Mutations in a nanobody designed against a lipocalin-like protein

The target was a lipocalin-like domain-containing protein from Cytophagales. Its site consisted mostly of loops, with several residues contributed by strands.

Target sequence: MKHVVLLLSLLLVLACSKSDDTVSPNNLIGTWRLITYCKPASSSTCMTVDVPSNKGVFITFNYAGEFNEFYENTKPVEYSFLGCFGGNYKTEGNNIRIMAACMSSMNGKLIPLLSLTGNRLVLNPYSTGEYVFIRR

Starting nanobody sequence: QWQLVESGGGLVQAGGSLRLSCTASGFTVSSVVMGWYRQTAGNEREWVAFILEDGTLYYADSVKGRFTISRDNAKNTVYLQMNSLKPEDTAVYYCAAIRIPGRLTFHWGQGTPVTVSS

Backbone model:
């Protein structure tokens, strides 16, 4: 009885380990804090911006396909990702399509997903540089 | 059950002004995000302005300083005051009620045409 239970527990651990080889949509789920980004300056250049530790710019992705952007102790004019509070998202290959209400196109914005780990997310929404997030 | 009715569109000379109105029924305009969009022939609708539940205002860069969104809760009506109109403002203007946060859901009016002649 105890040995059979131990073997089942070990098999479950091994099965979970095998799923770590691939980027999965579940790694995206949760709340991410923007820490640094390259804010667009001209057609192909940007200016590095660090978000102060006492200010919060957050984005969320949930299982219902909803995207939100919200702020603590700051405003979109100071620090932002898209500056467009919320909407929906869909993963499309190595990209995330975000459909937010203040976008000029109702088809949303196709955003390259440059890196996704358990604690780090890197996006390139304007094709000029990286937006770097850490998991909250 | 949710209905939005736009009015106030028309023909106006460049440099002129118009005020669009959007009267809602079936819900309270202060309970959701209200917005204005516009559409030219052969193009997708583009966003113009928002008023959030708490009264916070947002504008597209192309209309900042010229357009003002406002809300009259007693009349359950949202307005778009359009000043210093340009020929490129010519479009059909749509009012929208938008549920945010959560699932993005749009409820549209029928649209009101605006033509700005040079």
């Amino acid at each position: 009885m105890k040995h059979v239970v131990l073997l089942l527990s070990l098999l479950l651990v091994l099965a979970c380990s095998k799923s770590d080889d691939t980027v999965s949509p579940n790694n995206l789920i949760g709340t991410w804090r923007l820490i640094t980004y390259c804010k667009p300056a001209s057609s192909s250049t940007c200016m590095t911006v660090d978000v102060p530790s006492n200010k919060g710019v957050f984005i969320t992705f949930n299982y219902a396909g909803e995207f939100n952007e919200f702020y603590e102790n700051t405003k979109p004019v100071e620090y932002s990702f898209l500056g467009c509070f919320g909407g929906n998202y869909k993963t499309e290959g190595n990209n995330i399509r975000i459909m937010a209400a203040c976008m000029s196109s109702m088809n949303g914005k196709l955003i390259p997903l440059l890196s996704l780990t358990g604690n780090r997310l890197v996006l390139n929404p304007y094709s000029t540089g990286e937006y770097v997030f850490i998991r909250r | 059950q949710w209905q939005l009715v736009e009015s106030g569109g028309g023909l106006v000379q460049a440099g002129g002004s118009l005020r669009l109105s959007c009267t809602a029924s079936g819900f309270t305009v202060s309970s959701v995000v209200m917005g204005w969009y516009r559409q030219t022939a052969g193009n997708e609708r583009e966003w113009v302005a928002f008023i959030l539940e708490d009264g916070t205002l947002y504008y597209a860069d192309s209309v900042k300083g010229r357009f003002t969104i406002s809300r009259d809760n007693a009349k359950n009506t949202v307005y778009l005051q359009m000043n210093s109109l340009k020929p490129e403002d010519t479009a059909v203007y749509y009012c929208a009620a938008i549920r945010i946060p959560g699932r993005l859901t749009f409820h549209w009016g029928q649209g009101t045409p605006v033509t700005v002649s040079s």

All structures and outcomes were computed, and none was confirmed by experiment. Residues were numbered sequentially along each chain, not by an antibody convention. All mutations were in the nanobody, and each design was made from and compared with the working design, the best up to that point. The starting nanobody could not be placed reliably on the target.

Design 1. Consider Thr56 to Leu with Tyr58 to Asn, which improved predicted binding. A defined pose emerged in which both CDR2 residues met the target. Asn58 rested against target Pro76 and hydrogen-bonded to the backbone of target Gly83, while Leu56 grazed target Tyr71, Lys75 and Pro76. A compact amide and an aliphatic side chain plausibly suited this mix of exposed backbone and rings, although neither was tested alone. Both were carried forward.

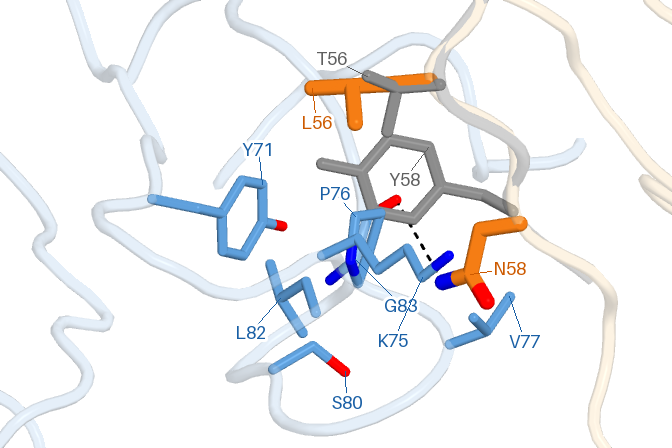
Thr56 to Leu and Tyr58 to Asn near target Tyr71, Pro76 and Gly83, with the old binder laid onto the new pose (old side chains gray, new ones orange, target residues blue). Only one of the repeated predictions is pictured each time, with dashes for its possible hydrogen bonds; the text counts only contacts that most of the models share.

Design 2. The Gly102 to Leu and Phe106 to Met substitutions reduced predicted affinity. In CDR3, Gly102 had lightly touched target Glu66, Gly87 and Asn88, and Phe106 had brushed target Ala101. Neither replacement held a stable contact, and nanobody Leu104 lost its packing against target Met99, suggesting that the loop had shifted. The pair was discarded.

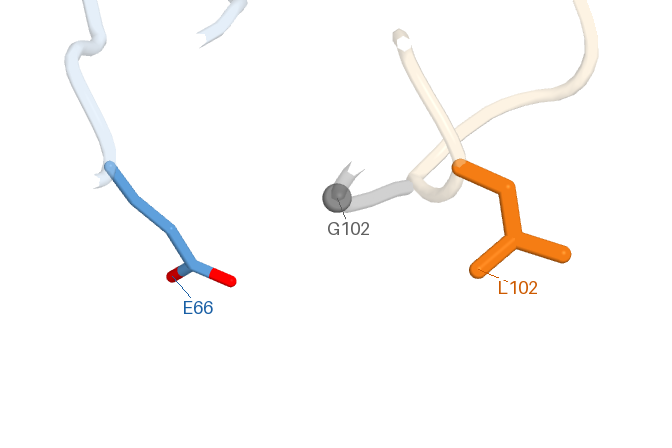
Gly102 to Leu beside target Glu66.

Design 3. The consequence of Leu104 to Thr was weaker modelled binding. This CDR3 leucine had lain against target Met99 and Ala100, and with threonine no reliable pose was found. The shorter, more polar side chain probably could not cover that nonpolar patch. Leucine was retained.

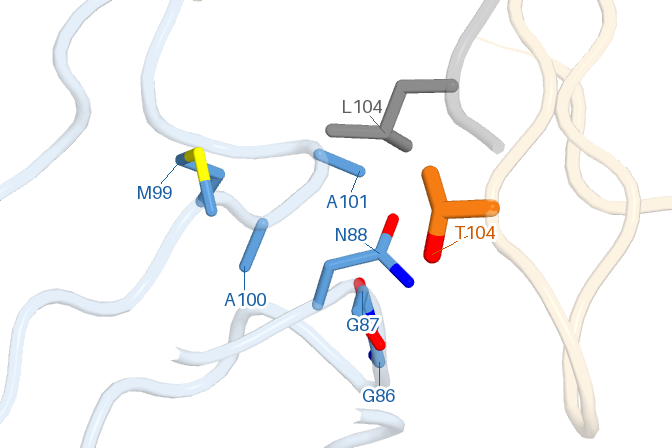
Leu104 to Thr near target Asn88, Met99 and Ala100.

Design 4. Consider Leu57 to Thr with Arg99 to Lys, which left predicted binding about the same. Leu57 in CDR2 had skimmed target Pro76 and Val77. Threonine reached only Pro76, against which nanobody Leu56 now settled. Neither side chain at CDR3 position 99 engaged the target consistently. Both mutated positions appeared peripheral, and the working design was unchanged.

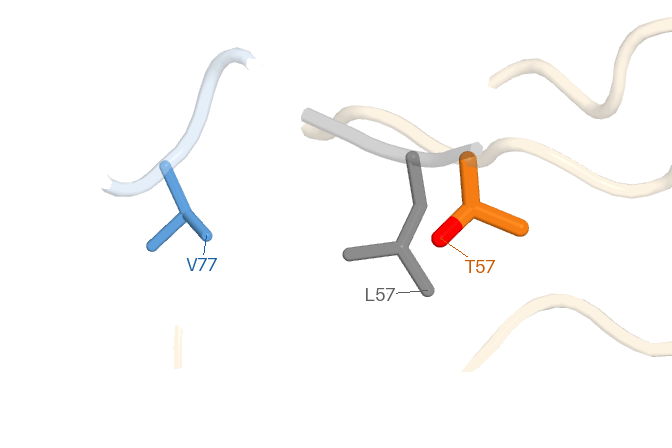
Leu57 to Thr beside target Val77.

Design 5. The Leu57 to Met and Leu104 to Lys substitutions lowered computed affinity and were dropped. The nanobody no longer had a dependable placement. A charge where Leu104 had met target Met99 and Ala100 seemed a likelier cause than the change at the lightly engaged position 57, but the two were not separated.

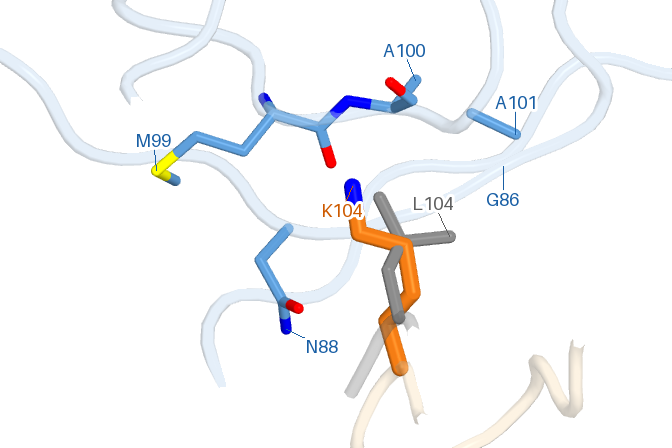
Leu104 to Lys near target Asn88, Met99 and Ala100.

Design 6. The consequence of Leu56 to Glu was greatly weakened predicted binding. Leucine had bordered target Tyr71, Lys75 and Pro76, whereas glutamate left the pose uncertain. Although Lys75 offered an opposite charge, the cost of shielding a carboxylate from water beside two rings may have dominated. Leucine stayed.

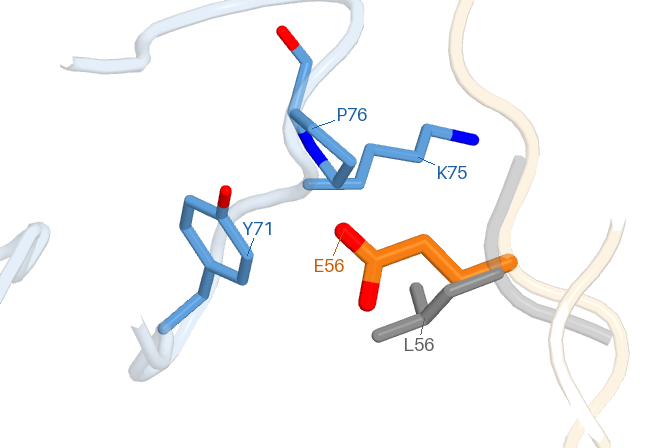
Leu56 to Glu, laid onto the earlier design's pose, near target Tyr71, Lys75 and Pro76.

Design 7. Consider Leu56 to Asp with Asn58 to Tyr, which worsened modelled binding and gave no trustworthy pose. The pair put an acid at position 56 again and removed the asparagine that had bonded to the backbone of target Gly83. Either change could have been responsible, and neither was kept.

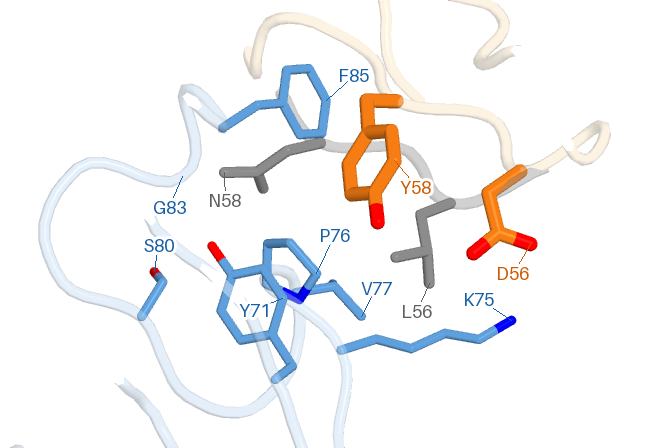
Leu56 to Asp and Asn58 to Tyr near target Tyr71, Pro76 and Gly83.

Design 8. The Leu52 to Tyr and Leu56 to Ser substitutions reduced predicted affinity. Leu52 in CDR2 had pressed against target Phe85, but this variant could not be positioned with confidence. Tyrosine may have crowded that ring, while serine offered little nonpolar surface to target Tyr71 and Pro76. Both leucines remained.

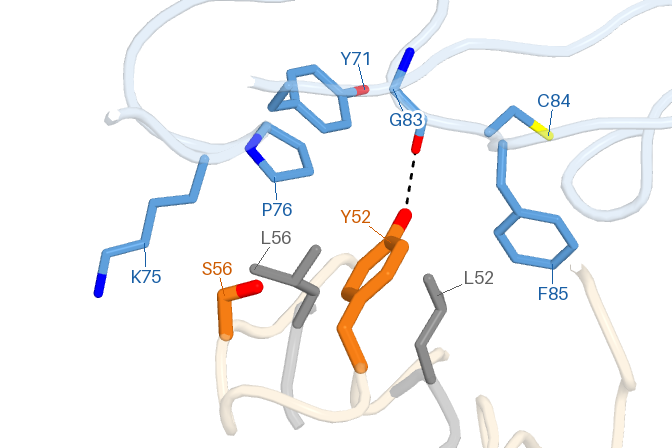
Leu52 to Tyr and Leu56 to Ser near target Tyr71, Pro76 and Phe85.

Design 9. The consequence of Leu56 to Met with Arg103 to Thr was essentially preserved predicted binding. Methionine lay snugly against target Tyr71, Pro76 and Phe85, replacing leucine's light contacts, and CDR3 position 103 still only grazed target Asn88. Nanobody Phe50 gained packing with target Ala101, but nanobody Ile100 lost it with target Phe85. These shifts may have cancelled out, and the pair was not adopted.

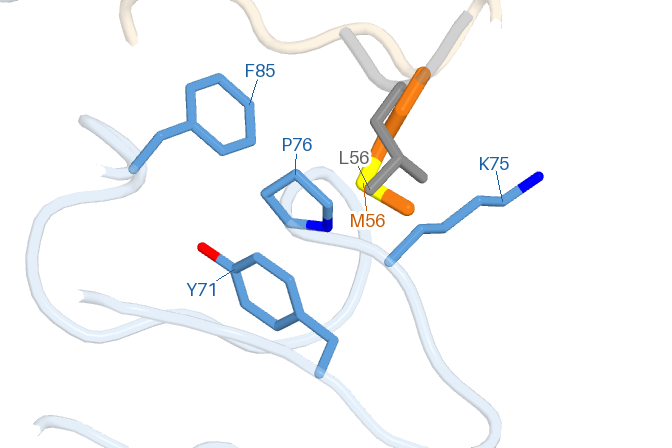
Leu56 to Met near target Tyr71, Pro76 and Phe85.

Design 10. Consider Gly102 to His, which made little difference to computed binding. Glycine's glancing contacts gave way to a backbone hydrogen bond to target Glu66, and nanobody Leu56 drew closer to target Pro76. The contacts did not explain why no benefit followed, but the position evidently had room for a side chain. Glycine was kept.

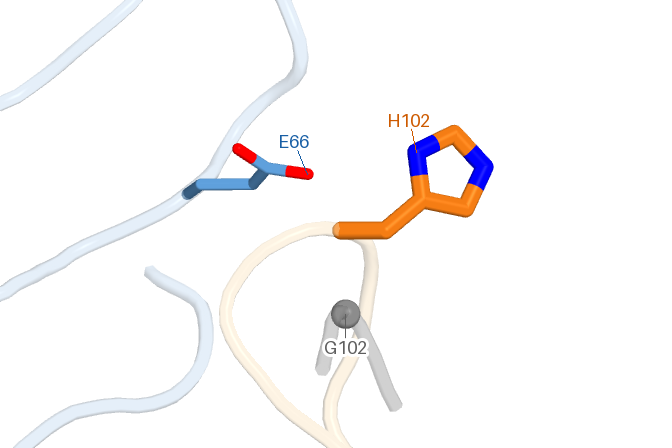
Gly102 to His beside target Glu66.

Design 11. The Leu56 to Phe and Leu57 to Val substitutions decreased modelled affinity and were set aside. The leucines had lightly met the target surface around Pro76, and their replacements yielded no dependable pose. Since position 57 had tolerated threonine, which resembles valine in shape, the rigid ring at position 56 was the more plausible cause.

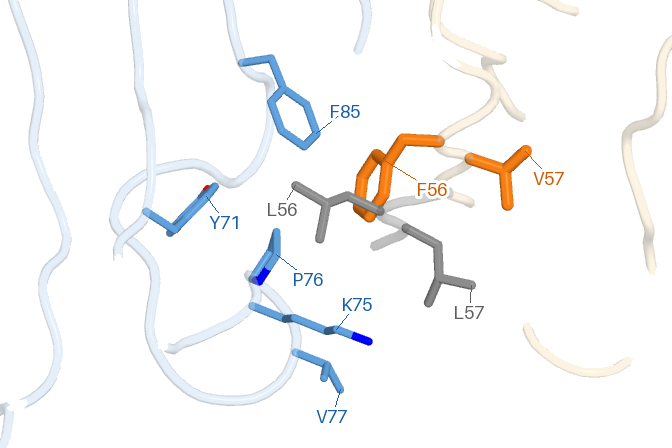
Leu56 to Phe and Leu57 to Val near target Tyr71, Pro76, Val77 and Phe85.

Design 12. The consequence of Leu104 to Tyr was weaker predicted binding, and the mutation was rejected. As with threonine and lysine, the pose became unreliable. The target patch at Met99 and Ala100 appeared to prefer a medium-sized aliphatic partner to a smaller polar, charged or aromatic one.

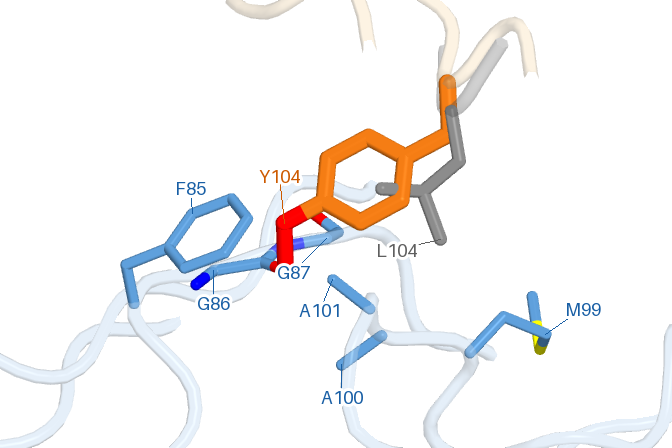
Leu104 to Tyr near target Phe85, Met99 and Ala100.

Design 13. Consider Pro101 to Lys, which improved predicted binding. The CDR3 proline had made no lasting contact, whereas lysine just reached target Glu66, and nanobody Phe50 gained packing against target Ala101. Charge attraction or a less constrained backbone could have helped, though so light a contact did not establish a salt bridge. This became the working design.

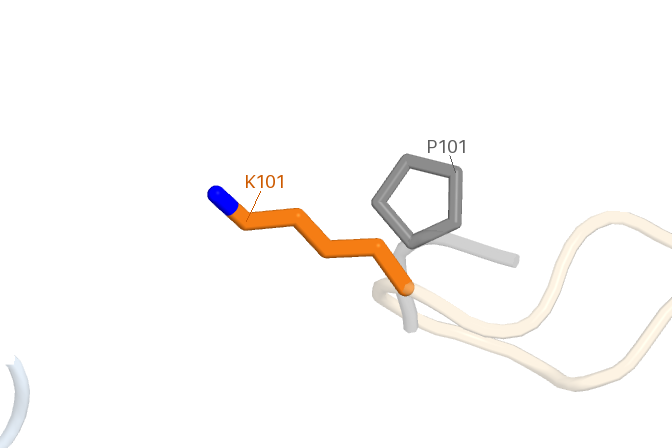
Pro101 to Lys, with no target residue close enough to be drawn.

Design 14. The Leu56 to Asp and Leu57 to Ile substitutions reduced computed affinity. In the working design, Leu56 now nestled against target Tyr71, Pro76 and Phe85, of which aspartate kept only Phe85. Ile57 retained leucine's faint contacts with target Pro76 and Val77, which pointed to lost nonpolar packing at position 56. Neither mutation was kept.

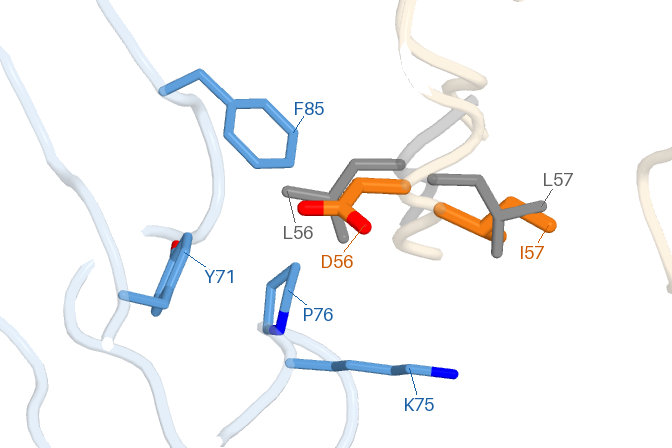
Leu56 to Asp and Leu57 to Ile near target Tyr71, Pro76 and Phe85.

Design 15. The consequence of Phe50 to Leu with Arg99 to Asn was greatly strengthened predicted binding. Phe50 in CDR2 had rested on target Cys84, Phe85, Ala101 and Cys102, and leucine kept all but Cys84. Position 99 had no persistent contact before or after. The smaller leucine may have seated more easily, or asparagine may have altered CDR3, but the contacts did not account for so large a gain. Both were carried forward.

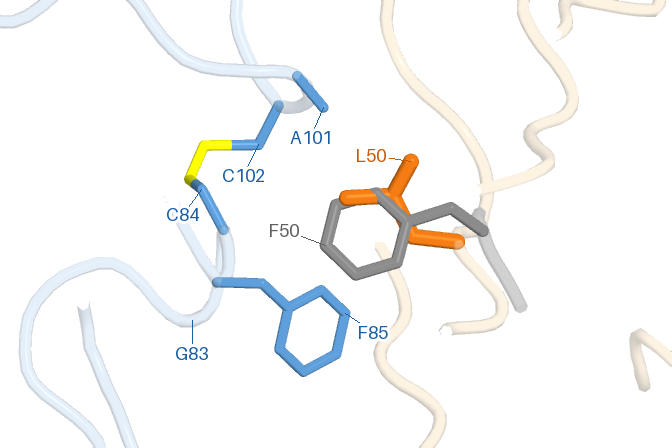
Phe50 to Leu near target Cys84, Phe85, Ala101 and Cys102.

Design 16. Consider Leu50 to Phe with Asn58 to Tyr, which sharply worsened modelled binding and left no reliable pose. Both reversions added aromatic bulk, one against target Phe85, Ala101 and Cys102, the other where asparagine had met target Pro76 and Gly83. Crowding and loss of the hydrogen bond were both plausible causes. The pair was discarded.

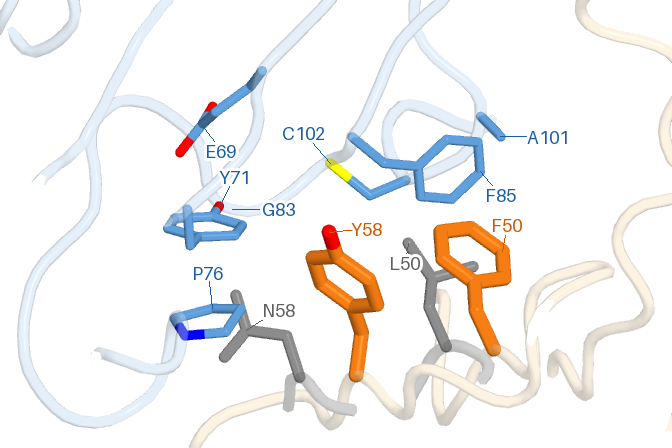
Leu50 to Phe and Asn58 to Tyr near target Pro76, Gly83, Phe85 and Ala101.

Design 15 was the best overall and was predicted to bind far better than the starting nanobody, with moderate confidence in its interface. It carried Phe50 to Leu, Thr56 to Leu, Tyr58 to Asn, Arg99 to Asn and Pro101 to Lys.

Final nanobody sequence: QWQLVESGGGLVQAGGSLRLSCTASGFTVSSVVMGWYRQTAGNEREWVALILEDGLLNYADSVKGRFTISRDNAKNTVYLQMNSLKPEDTAVYYCAAINIKGRLTFHWGQGTPVTVSS

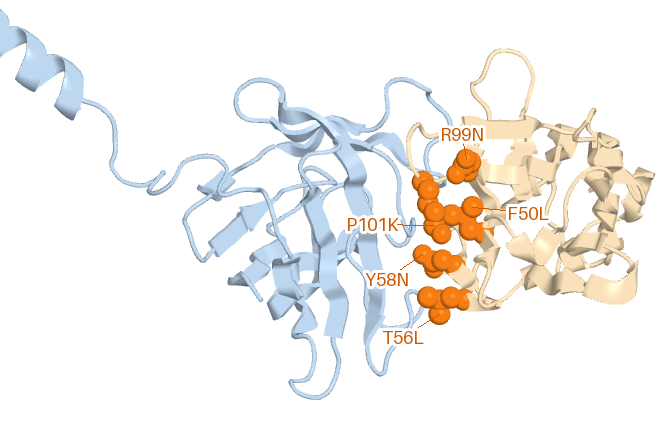
The final complex, with the target pale blue, the nanobody pale orange and the side chains that differ from the start as orange spheres.

Overall, the predictions favored aliphatic packing around target Phe85, supported by backbone hydrogen bonds. Nanobody Leu50, Leu52, Leu56 and Ile100 all met that residue, while nanobody Ile98, Leu104 and Phe106 covered target Met99 to Ala101. The backbones of nanobody Gly102 and Leu104 bonded to target Asn88, and that of Gly102 also to target Glu66. In the unmutated framework, Tyr37 and Arg45 hydrogen-bonded to target Ala101 and Ser104, respectively, and Trp47 lay against target Cys102. Nanobody Lys64 sat near target Lys39, a possible repulsion that went untested.

The favored binder had leucine at 104, leucine or perhaps methionine at 56, and lysine at 101. Leucine at 50 and 52 and asparagine at 58 and 99 were also preferred, though only on the evidence of paired mutations, while positions 57, 102 and 103 tolerated some change. The predictions argued most clearly against an acid at 56 and polar, charged or aromatic replacements at 104, and more tentatively against aromatic bulk at 50, 52, 56 and 58.